# Reading a nanobody interface with a Rho termination factor N-terminal domain-containing protein

The target was a bacterial Rho termination factor N-terminal domain-containing protein, possibly one domain of a longer chain. Its site comprised a set of strands, the adjoining loops and a helical region. The binder was a 124-residue nanobody (VHH), numbered sequentially rather than by an antibody scheme.

Target sequence: MKKLEVFQNGVFSATGLPVYQIGTKNEDGTYDITVYDLMDESQAKAKLQELQPETKVEAKPKAKPKAKPTVKLPSKSDLSGMTKIEIEEEMRFHGLELDRRKSKNDLVKEAVAYLKSM

Starting nanobody: QVQLQESGGGLEQAGDSLRLSCAASGLTSGAYNDGWFRQAPGKEREFVAYISRFLGIVYYTNSVKGRFTISRDNAKNTVYLQMNSLKPEDTAVYYCARIPPYRFGTTEKGYDYWGQGTQVTVSS

Computed backbone of the complex, before any changes:
């Protein structure tokens, strides 16, 4: 099993601040994402230590998280343009597990209701 | 099947601006994120820019930061690359590409769908 590591997934376009996630690096240099939370570097390193108990740090992570950027949520029309598999994957990223045996219309309705409740 | 088509390439003078477009068709493209790559003559295809579809995240290769802007119109399912302050070194075939939301990368191997390419030529 590949070792987890922190990587930069770009910057937020609104602020220019770097965005970090956690995943495993492939031989081709790409990353498979394991922790989907959007974090600053300090948050990502702290989360990584939490996930690797063997590498204990005595530390002192008193650092305050930097301001979190606004995440833009998909609209009903965005979701309606996706396949059921894509909707399932997108909503899993937002914390909702959908049952793709349902019709696409039902999945979109469920996803929209969930996103509004956030 | 996702189909990508670039447009907007052409011949420009150094210092000019050019806007590339990449239109996508196919239902699977709705979850994928977007990238631009370029290939100069005799060189390997290289990463230029990335935009997340929903998360407001962008990423640029160092040589284009401050000059190029990637953007997306979700209603038109179209991604754009605004190229300002063009240099002769920007001369290349430009490709748009799509990467799944569970993967990140700046190498071509991370990208599942590719356009045909559009030529951009910048003369001094």
């Amino acid at each position: 099993m590949k070792k987890l590591e922190v990587f930069q997934n770009g910057v937020f376009s609104a602020t220019g601040l770097p965005v970090y996630q956690i995943g495993t690096k492939n031989e081709d240099g790409t990353y498979d994402i394991t922790v989907y939370d959007l974090m600053d570097e300090s948050q990502a390193k702290a989360k990584l230590q939490e996930l690797q108990p063997e590498t204990k740090v005595e530390a002192k992570p008193k650092a305050k998280p930097k301001a979190k950027p606004t995440v833009k949520l998909p609209s009903k029309s965005d979701l309606s343009g996706m396949t059921k598999i894509e909707i399932e994957e997108e909503m899993r990223f937002h914390g909702l597990e959908l049952d793709r045996r349902k019709s696409k219309n039902d999945l979109v309705k469920e996803a929209v209701a969930y996103l509004k409740s956030m | 099947q996702v189909q990508l088509q670039e447009s907007g390439g052409g011949l420009e003078q150094a210092g000019d601006s050019l806007r590339l477009s990449c239109a996508a068709s196919g239902l699977t493209s709705g979850a994928y994120n977007d990238g631009w790559f370029r290939q100069a003559p005799g060189k390997e295809r290289e990463f230029v820019a990335y935009i997340s579809r929903f998360l407001g995240i962008v990423y640029y290769t160092n040589s284009v930061k401050g000059r190029f802007t990637i953007s997306r119109d979700n209603a038109k399912n179209t991604v754009y690359l605004q190229m300002n302050s063009l240099k002769p070194e920007d001369t290349a075939v430009y490709y748009c590409a799509r990467i799944p939301p569970y993967r990140f990368g700046t190498t071509e191997k991370g990208y599942d769908y590719w356009g045909q390419g559009t030529q951009v030529t910048v003369s001094s």

All structures and outcomes here were computed from models of the interface, and none was measured. Each variant was built on the running best, and its mutations, always in the binder, were kept only if it improved the prediction.

## CDR2 and neighbouring CDR1

Y50→K produced tighter predicted binding. The CDR2 tyrosine had only grazed target N9, whereas the lysine hydrogen-bonded to it, and binder F104 gained contact with target Y31. A flexible hydrogen-bond donor probably reached the asparagine more easily than a rigid ring. K50 was carried forward.

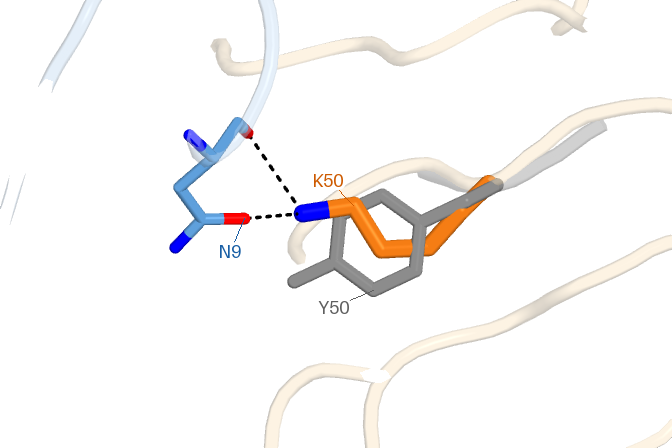
Y50→K beside target N9, with the old side chain in gray, the new one in orange and target residues in blue. Here and below, any dashes link polar atoms that lie close in one sampled model; the text counts only contacts that most of the models share.

Predicted affinity after G30→L and F54→L stood about level with that of the running best. In CDR1, position 30 exchanged a backbone hydrogen bond to target E86 for packing against M82. In CDR2, F54 had made a backbone bond with target K72 and lain against P74, D78, M82 and E90, while leucine merely brushed K72. Either the changes offset each other or this patch contributed little. Neither was kept.

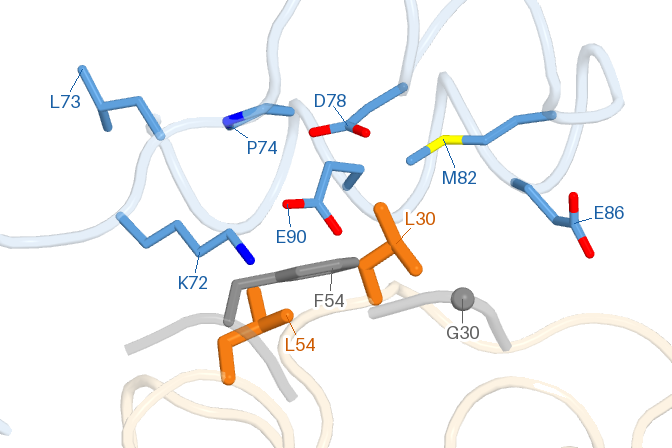
G30→L and F54→L near target K72, P74, D78, M82, E86 and E90.

The L55→W variant's predicted binding outperformed the running best. The CDR2 leucine had made only glancing contacts with target F12, V71, K72 and H94. Tryptophan settled against target Y36 and L38, suggesting that its broad ring covered a hydrophobic surface that leucine filled poorly. W55 was retained.

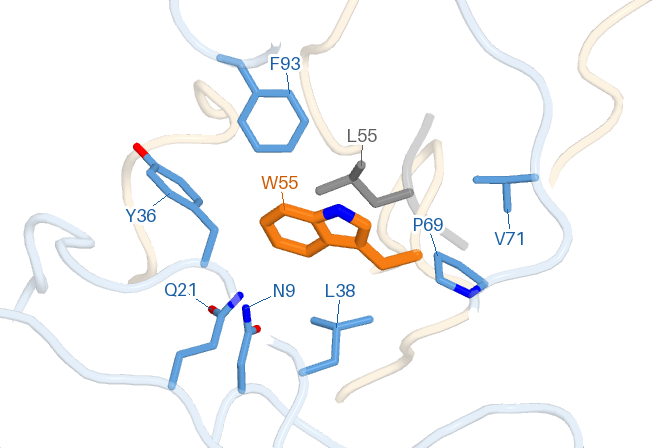
L55→W among target residues including Q21, Y36, L38 and V71.

## Where CDR3 and CDR2 met the strands

When F104→Q and T107→N were modeled together in CDR3, the complex was stabilized. Glutamine kept the backbone bond with target Y31 and the packing on F7 and N9, while trading packing on Y31 for I33. T107 had scarcely reached target D28 and T30, but asparagine lay against D28 and hydrogen-bonded to its backbone.

Elsewhere, binder K50 gained a bond to the backbone of target N9, binder I57 met that same residue, and binder R103 formed a salt bridge with target D32, although binder Y102 left target Y36. The richer polar network may explain the gain, which could not be assigned to either mutation alone. Both were carried forward.

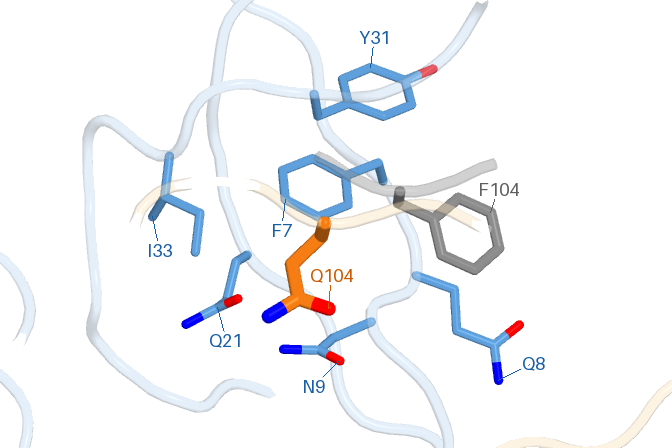
F104→Q with target F7, N9, Y31 and I33.

Evaluation of V58→F placed its predicted binding far below the running best. Both residues made the CDR2 backbone bond with target V11 and touched S13, and phenylalanine added packing on V11. These contacts did not explain the drop.

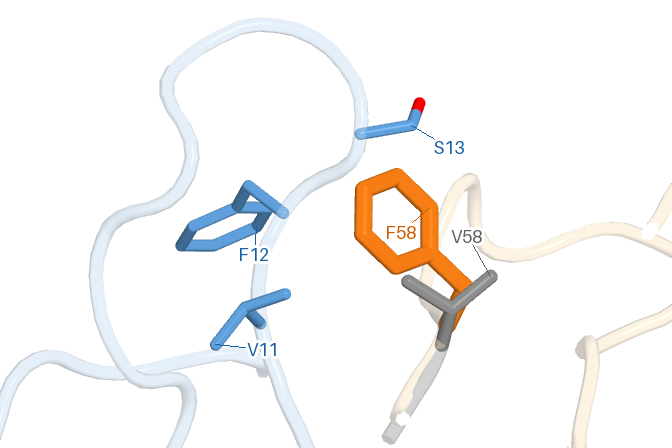
V58→F alongside target V11, F12 and S13.

## The CDR3 loop and the helical region

Carrying K50→Y and P101→R, the binder was predicted to bind far worse than the running best. Tyrosine gave up the lysine's hydrogen bonds to target N9. In CDR3, proline had rested on target E110 and A113, while arginine lay against F93 in a shifted pose. Binder Q104 gained a bond to target N9, but binder A31 and F54 lost target Y114, and binder Y32 lost target E110. The reversal at position 50 probably contributed, leaving the arginine's share unclear.

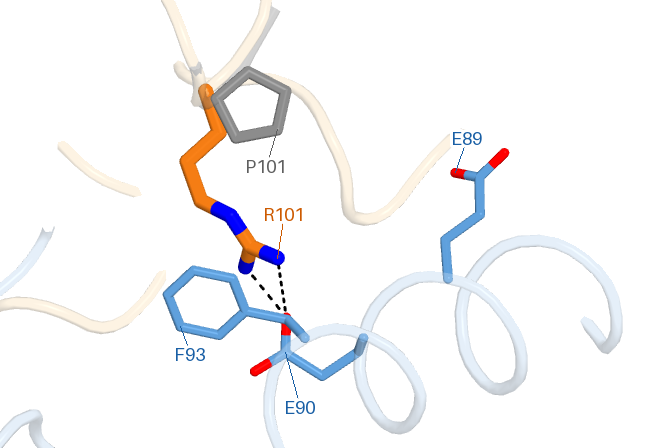
P101→R near target E89, E90 and F93, with the old binder laid onto the new pose.

P101→R with R103→E produced much weaker predicted binding, and no reliable pose emerged. The pair removed the proline that sat on target E110 and A113 and the arginine that touched target T30 and paired with D32. Glutamate facing aspartate would be expected to repel, though that effect was not isolated.

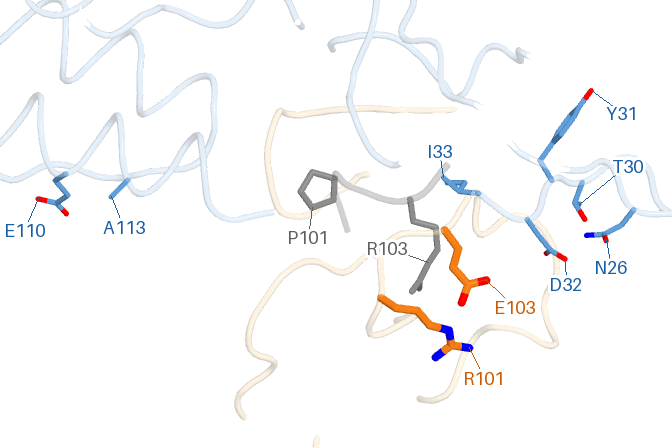
P101→R and R103→E with target T30, D32, E110 and A113.

Modeled affinity after Y102→G stood roughly level with that of the running best. The backbone bond with target I33 survived, but the ring's packing on target K109 and E110 vanished. The pose shifted, separating binder A31, Y32 and F54 from target Y114 and E110, while binder Q104 gained a possibly compensating bond to target N9. The glycine was not kept.

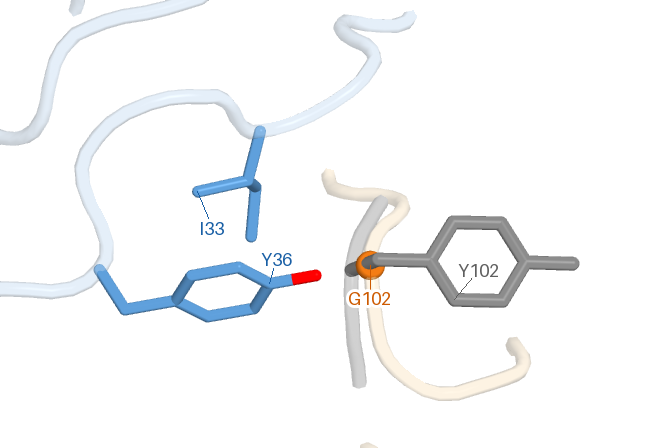
Y102→G near target I33 and Y36, with the old binder laid onto the new pose.

## Along the strands and their loops

The G56→D and I57→T variant's predicted binding fell far short of the running best. Aspartate kept the backbone pairing with target S13 and touched L38, but lacked glycine's additional bond to S13. Threonine retained target V19 and L38 while losing isoleucine's contacts with N9, G10 and F12. As the pose moved, binder W55 gained a bond to target S13, but K50 lost the target N9 backbone and CDR1 lost packing on the helix. This largely nonpolar patch may have suited polar replacements poorly.

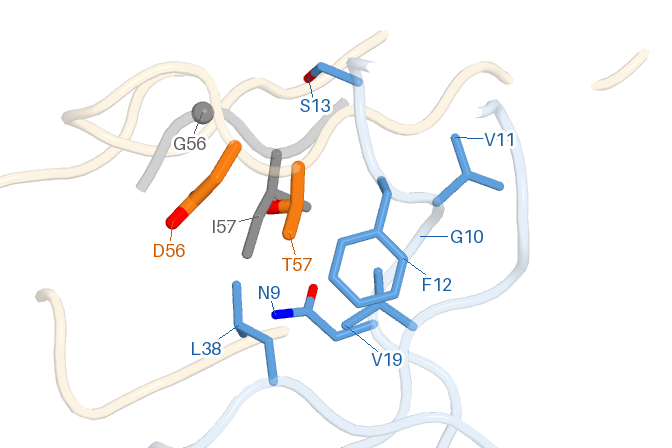
G56→D and I57→T with target N9, G10, F12, S13, V19 and L38.

When N107→W was modeled, the complex was strongly destabilized and had no dependable pose. Asparagine had fitted against target D28 and bonded to its backbone, a role for which the bulky indole was probably ill shaped.

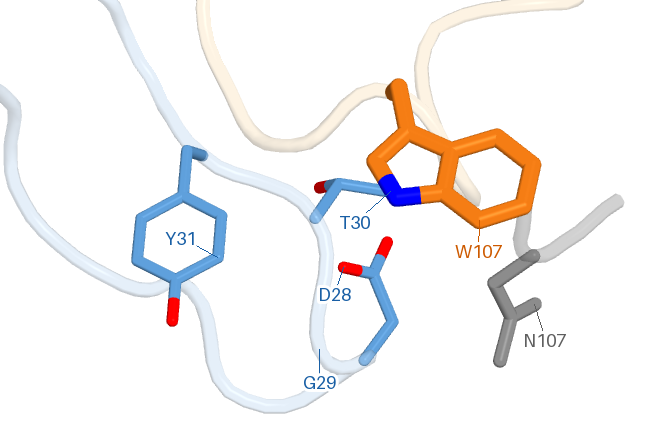
N107→W beside target D28, G29, T30 and Y31, with the variant laid onto the earlier pose.

Assessment of Y102→V put its predicted binding below the running best. Like glycine, valine kept the bond with target I33, lost target K109 and E110, and shifted the binder off the helix. Here, however, binder Q104 gained no new bond. A branched side chain may have hindered an adjustment that glycine allowed.

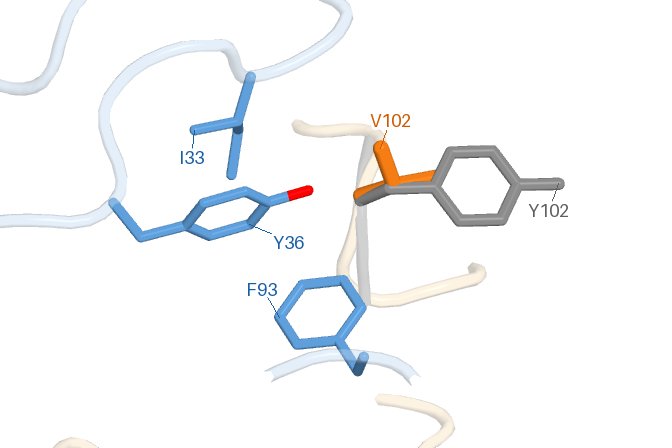
Y102→V near target I33, Y36 and F93, with the old binder laid onto the new pose.

With S29→T and V58→P, the binder was expected to bind far worse than the running best, and its placement was uncertain. S29 in CDR1 had only skimmed target L96 and E97. Proline lacks an amide hydrogen and may have disrupted the backbone pairing of position 58 with target V11, though it was not tested alone.

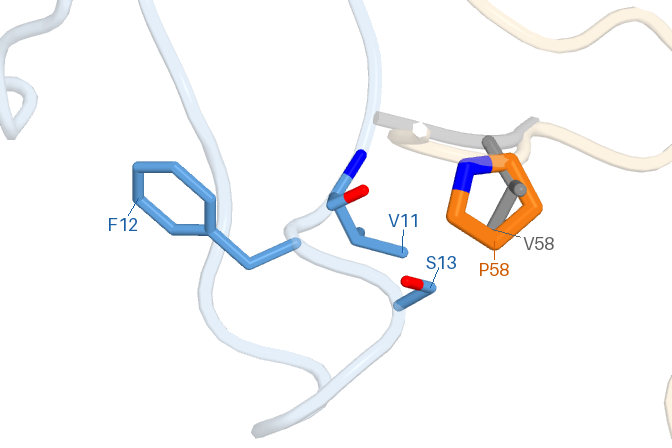
V58→P beside target V11, F12 and S13, with the variant laid onto the earlier pose.

I57→F with Q104→Y yielded much weaker predicted binding, without a trustworthy pose. Isoleucine had nestled among target N9, G10, F12, V19 and L38, and glutamine against target F7, N9 and I33. Either ring might have crowded the area around N9.

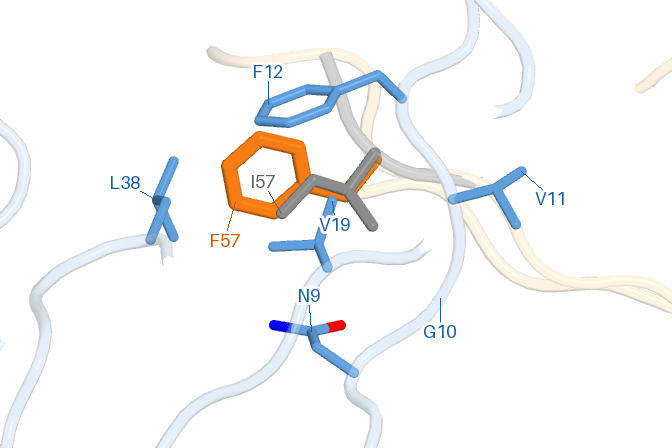
I57→F among target N9, G10, F12, V19 and L38, with the variant laid onto the earlier pose.

Computed affinity after G105→L stood far below that of the running best, and the model found no convincing pose. This CDR3 glycine had hardly touched target T30, so its value probably lay in its small size or the backbone angles it permitted.

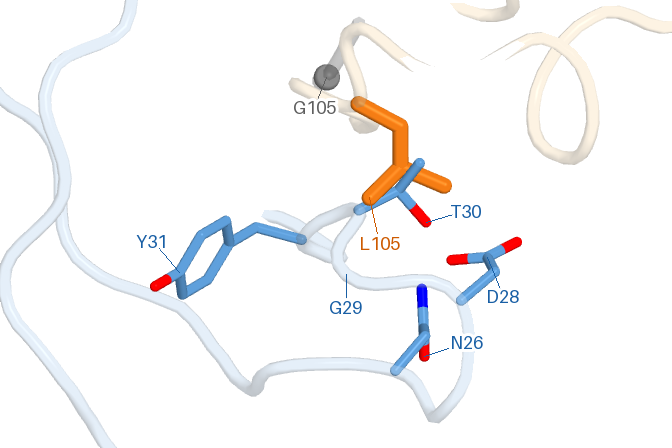
G105→L near target N26, D28, T30 and Y31, with the variant laid onto the earlier pose.

## CDR1 and the wider binding face

The Y32→F and W55→S variant's predicted binding underperformed the running best. Phenylalanine still lay on target E110 but lacked the hydroxyl that had bonded to K102. Tryptophan had by now spanned target Q21, I33, Y36, L38 and S117, whereas serine just grazed F12 and L38. Both losses plausibly mattered.

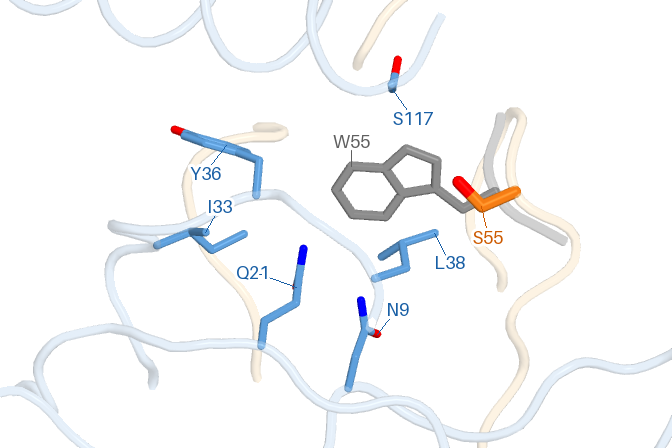
W55→S with target Q21, I33, Y36, L38 and S117.

Modeling S29→A and A31→K destabilized the complex. Position 29 lost its faint contacts with target L96 and E97. A31 had sat against target L96 and Y114, while lysine met E86 through packing and a backbone bond. In the altered pose, binder F54 moved from target Y114 to D78, M82 and E90, and binder Y32 and W55 lost target E110 and I33, respectively. The new contacts apparently did not repay the losses.

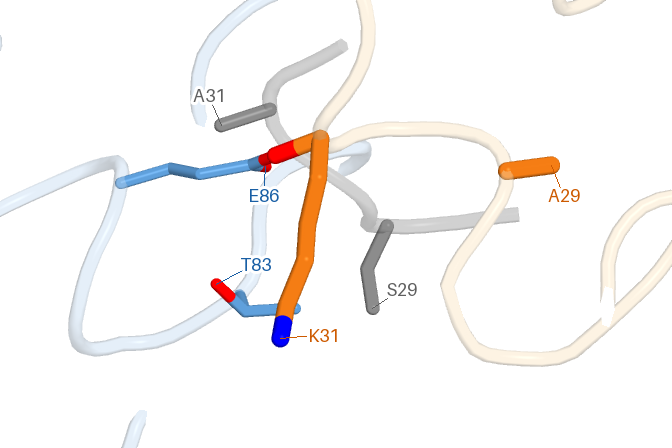
S29→A and A31→K with target T83 and E86, the old binder laid onto the new pose.

Evaluation of G30→N and I57→M placed predicted binding well below the running best, a large drop. Glycine had only brushed target L96 and E97, while asparagine packed against L96 and bonded to the backbone of G95 and E97. Methionine kept target N9, V19 and L38 but exchanged G10 and F12 for V11. Losing isoleucine's shape may have been costly, although the contacts did not clearly account for so large a fall.

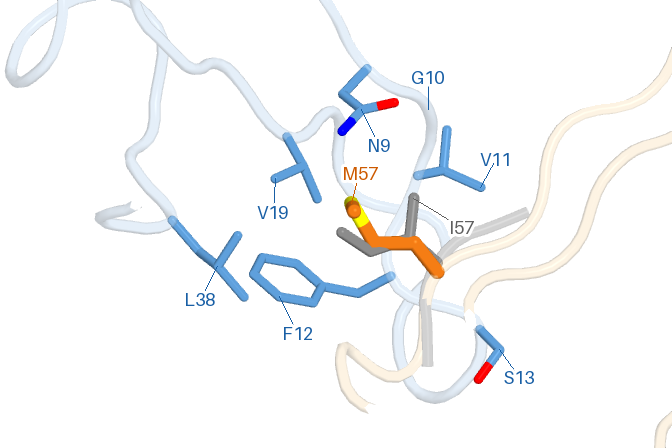
I57→M among target N9, G10, V11, F12, V19 and L38.

Carrying Q104→Y and Y113→G, the binder was predicted to bind far worse than the running best. Tyrosine at 104 kept target F7, N9 and the Y31 backbone bond but lost I33. Position 113 in CDR3 lost its slight contact with target D99 and K102. The pose shifted, costing K50 its bond to the target N9 backbone and CDR1 its packing on the helix. Either mutation could have reshaped CDR3.

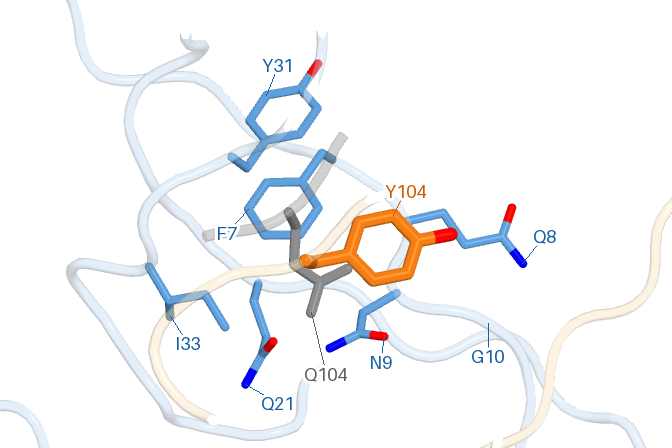
Q104→Y with target F7, N9, Y31 and I33.

## The assembled interface

The overall best carried Y50→K, L55→W, F104→Q and T107→N. Its predicted binding was far better than the starting design's, and its interface was modeled with confidence.

Final nanobody: QVQLQESGGGLEQAGDSLRLSCAASGLTSGAYNDGWFRQAPGKEREFVAKISRFWGIVYYTNSVKGRFTISRDNAKNTVYLQMNSLKPEDTAVYYCARIPPYRQGTNEKGYDYWGQGTQVTVSS

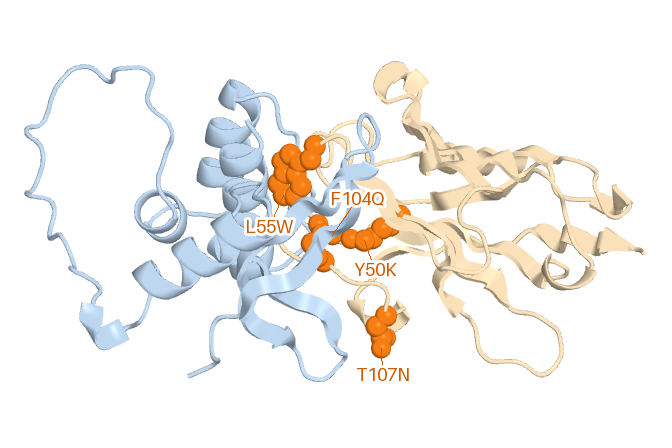
The final complex, with the target in pale blue, the binder in pale orange and side chains that differ from the start as orange spheres.

## What the target wanted from a binder

The predictions favored backbone pairing by both CDR2 and CDR3: binder G56 and V58 with target S13 and V11, and binder positions 102 and 104 with target I33 and Y31. The clearest side-chain preferences were lysine at 50, donating hydrogen bonds to target N9, and a broad aromatic at 55, covering target Y36 and L38.

With support only from combined mutations, they also favored isoleucine at 57, the polar pair Q104 and N107, and a positive charge at 103 facing target D32. Binder A31, Y32 and P101 held the helical side, where the ring of Y102 could give way to glycine but less well to valine.

The predictions argued against added bulk at 58, 105 and 107, even at a position with almost no contact. More tentatively, they discouraged proline at 58, polar replacements at 56 and 57, arginine at 101 and tyrosine at 104.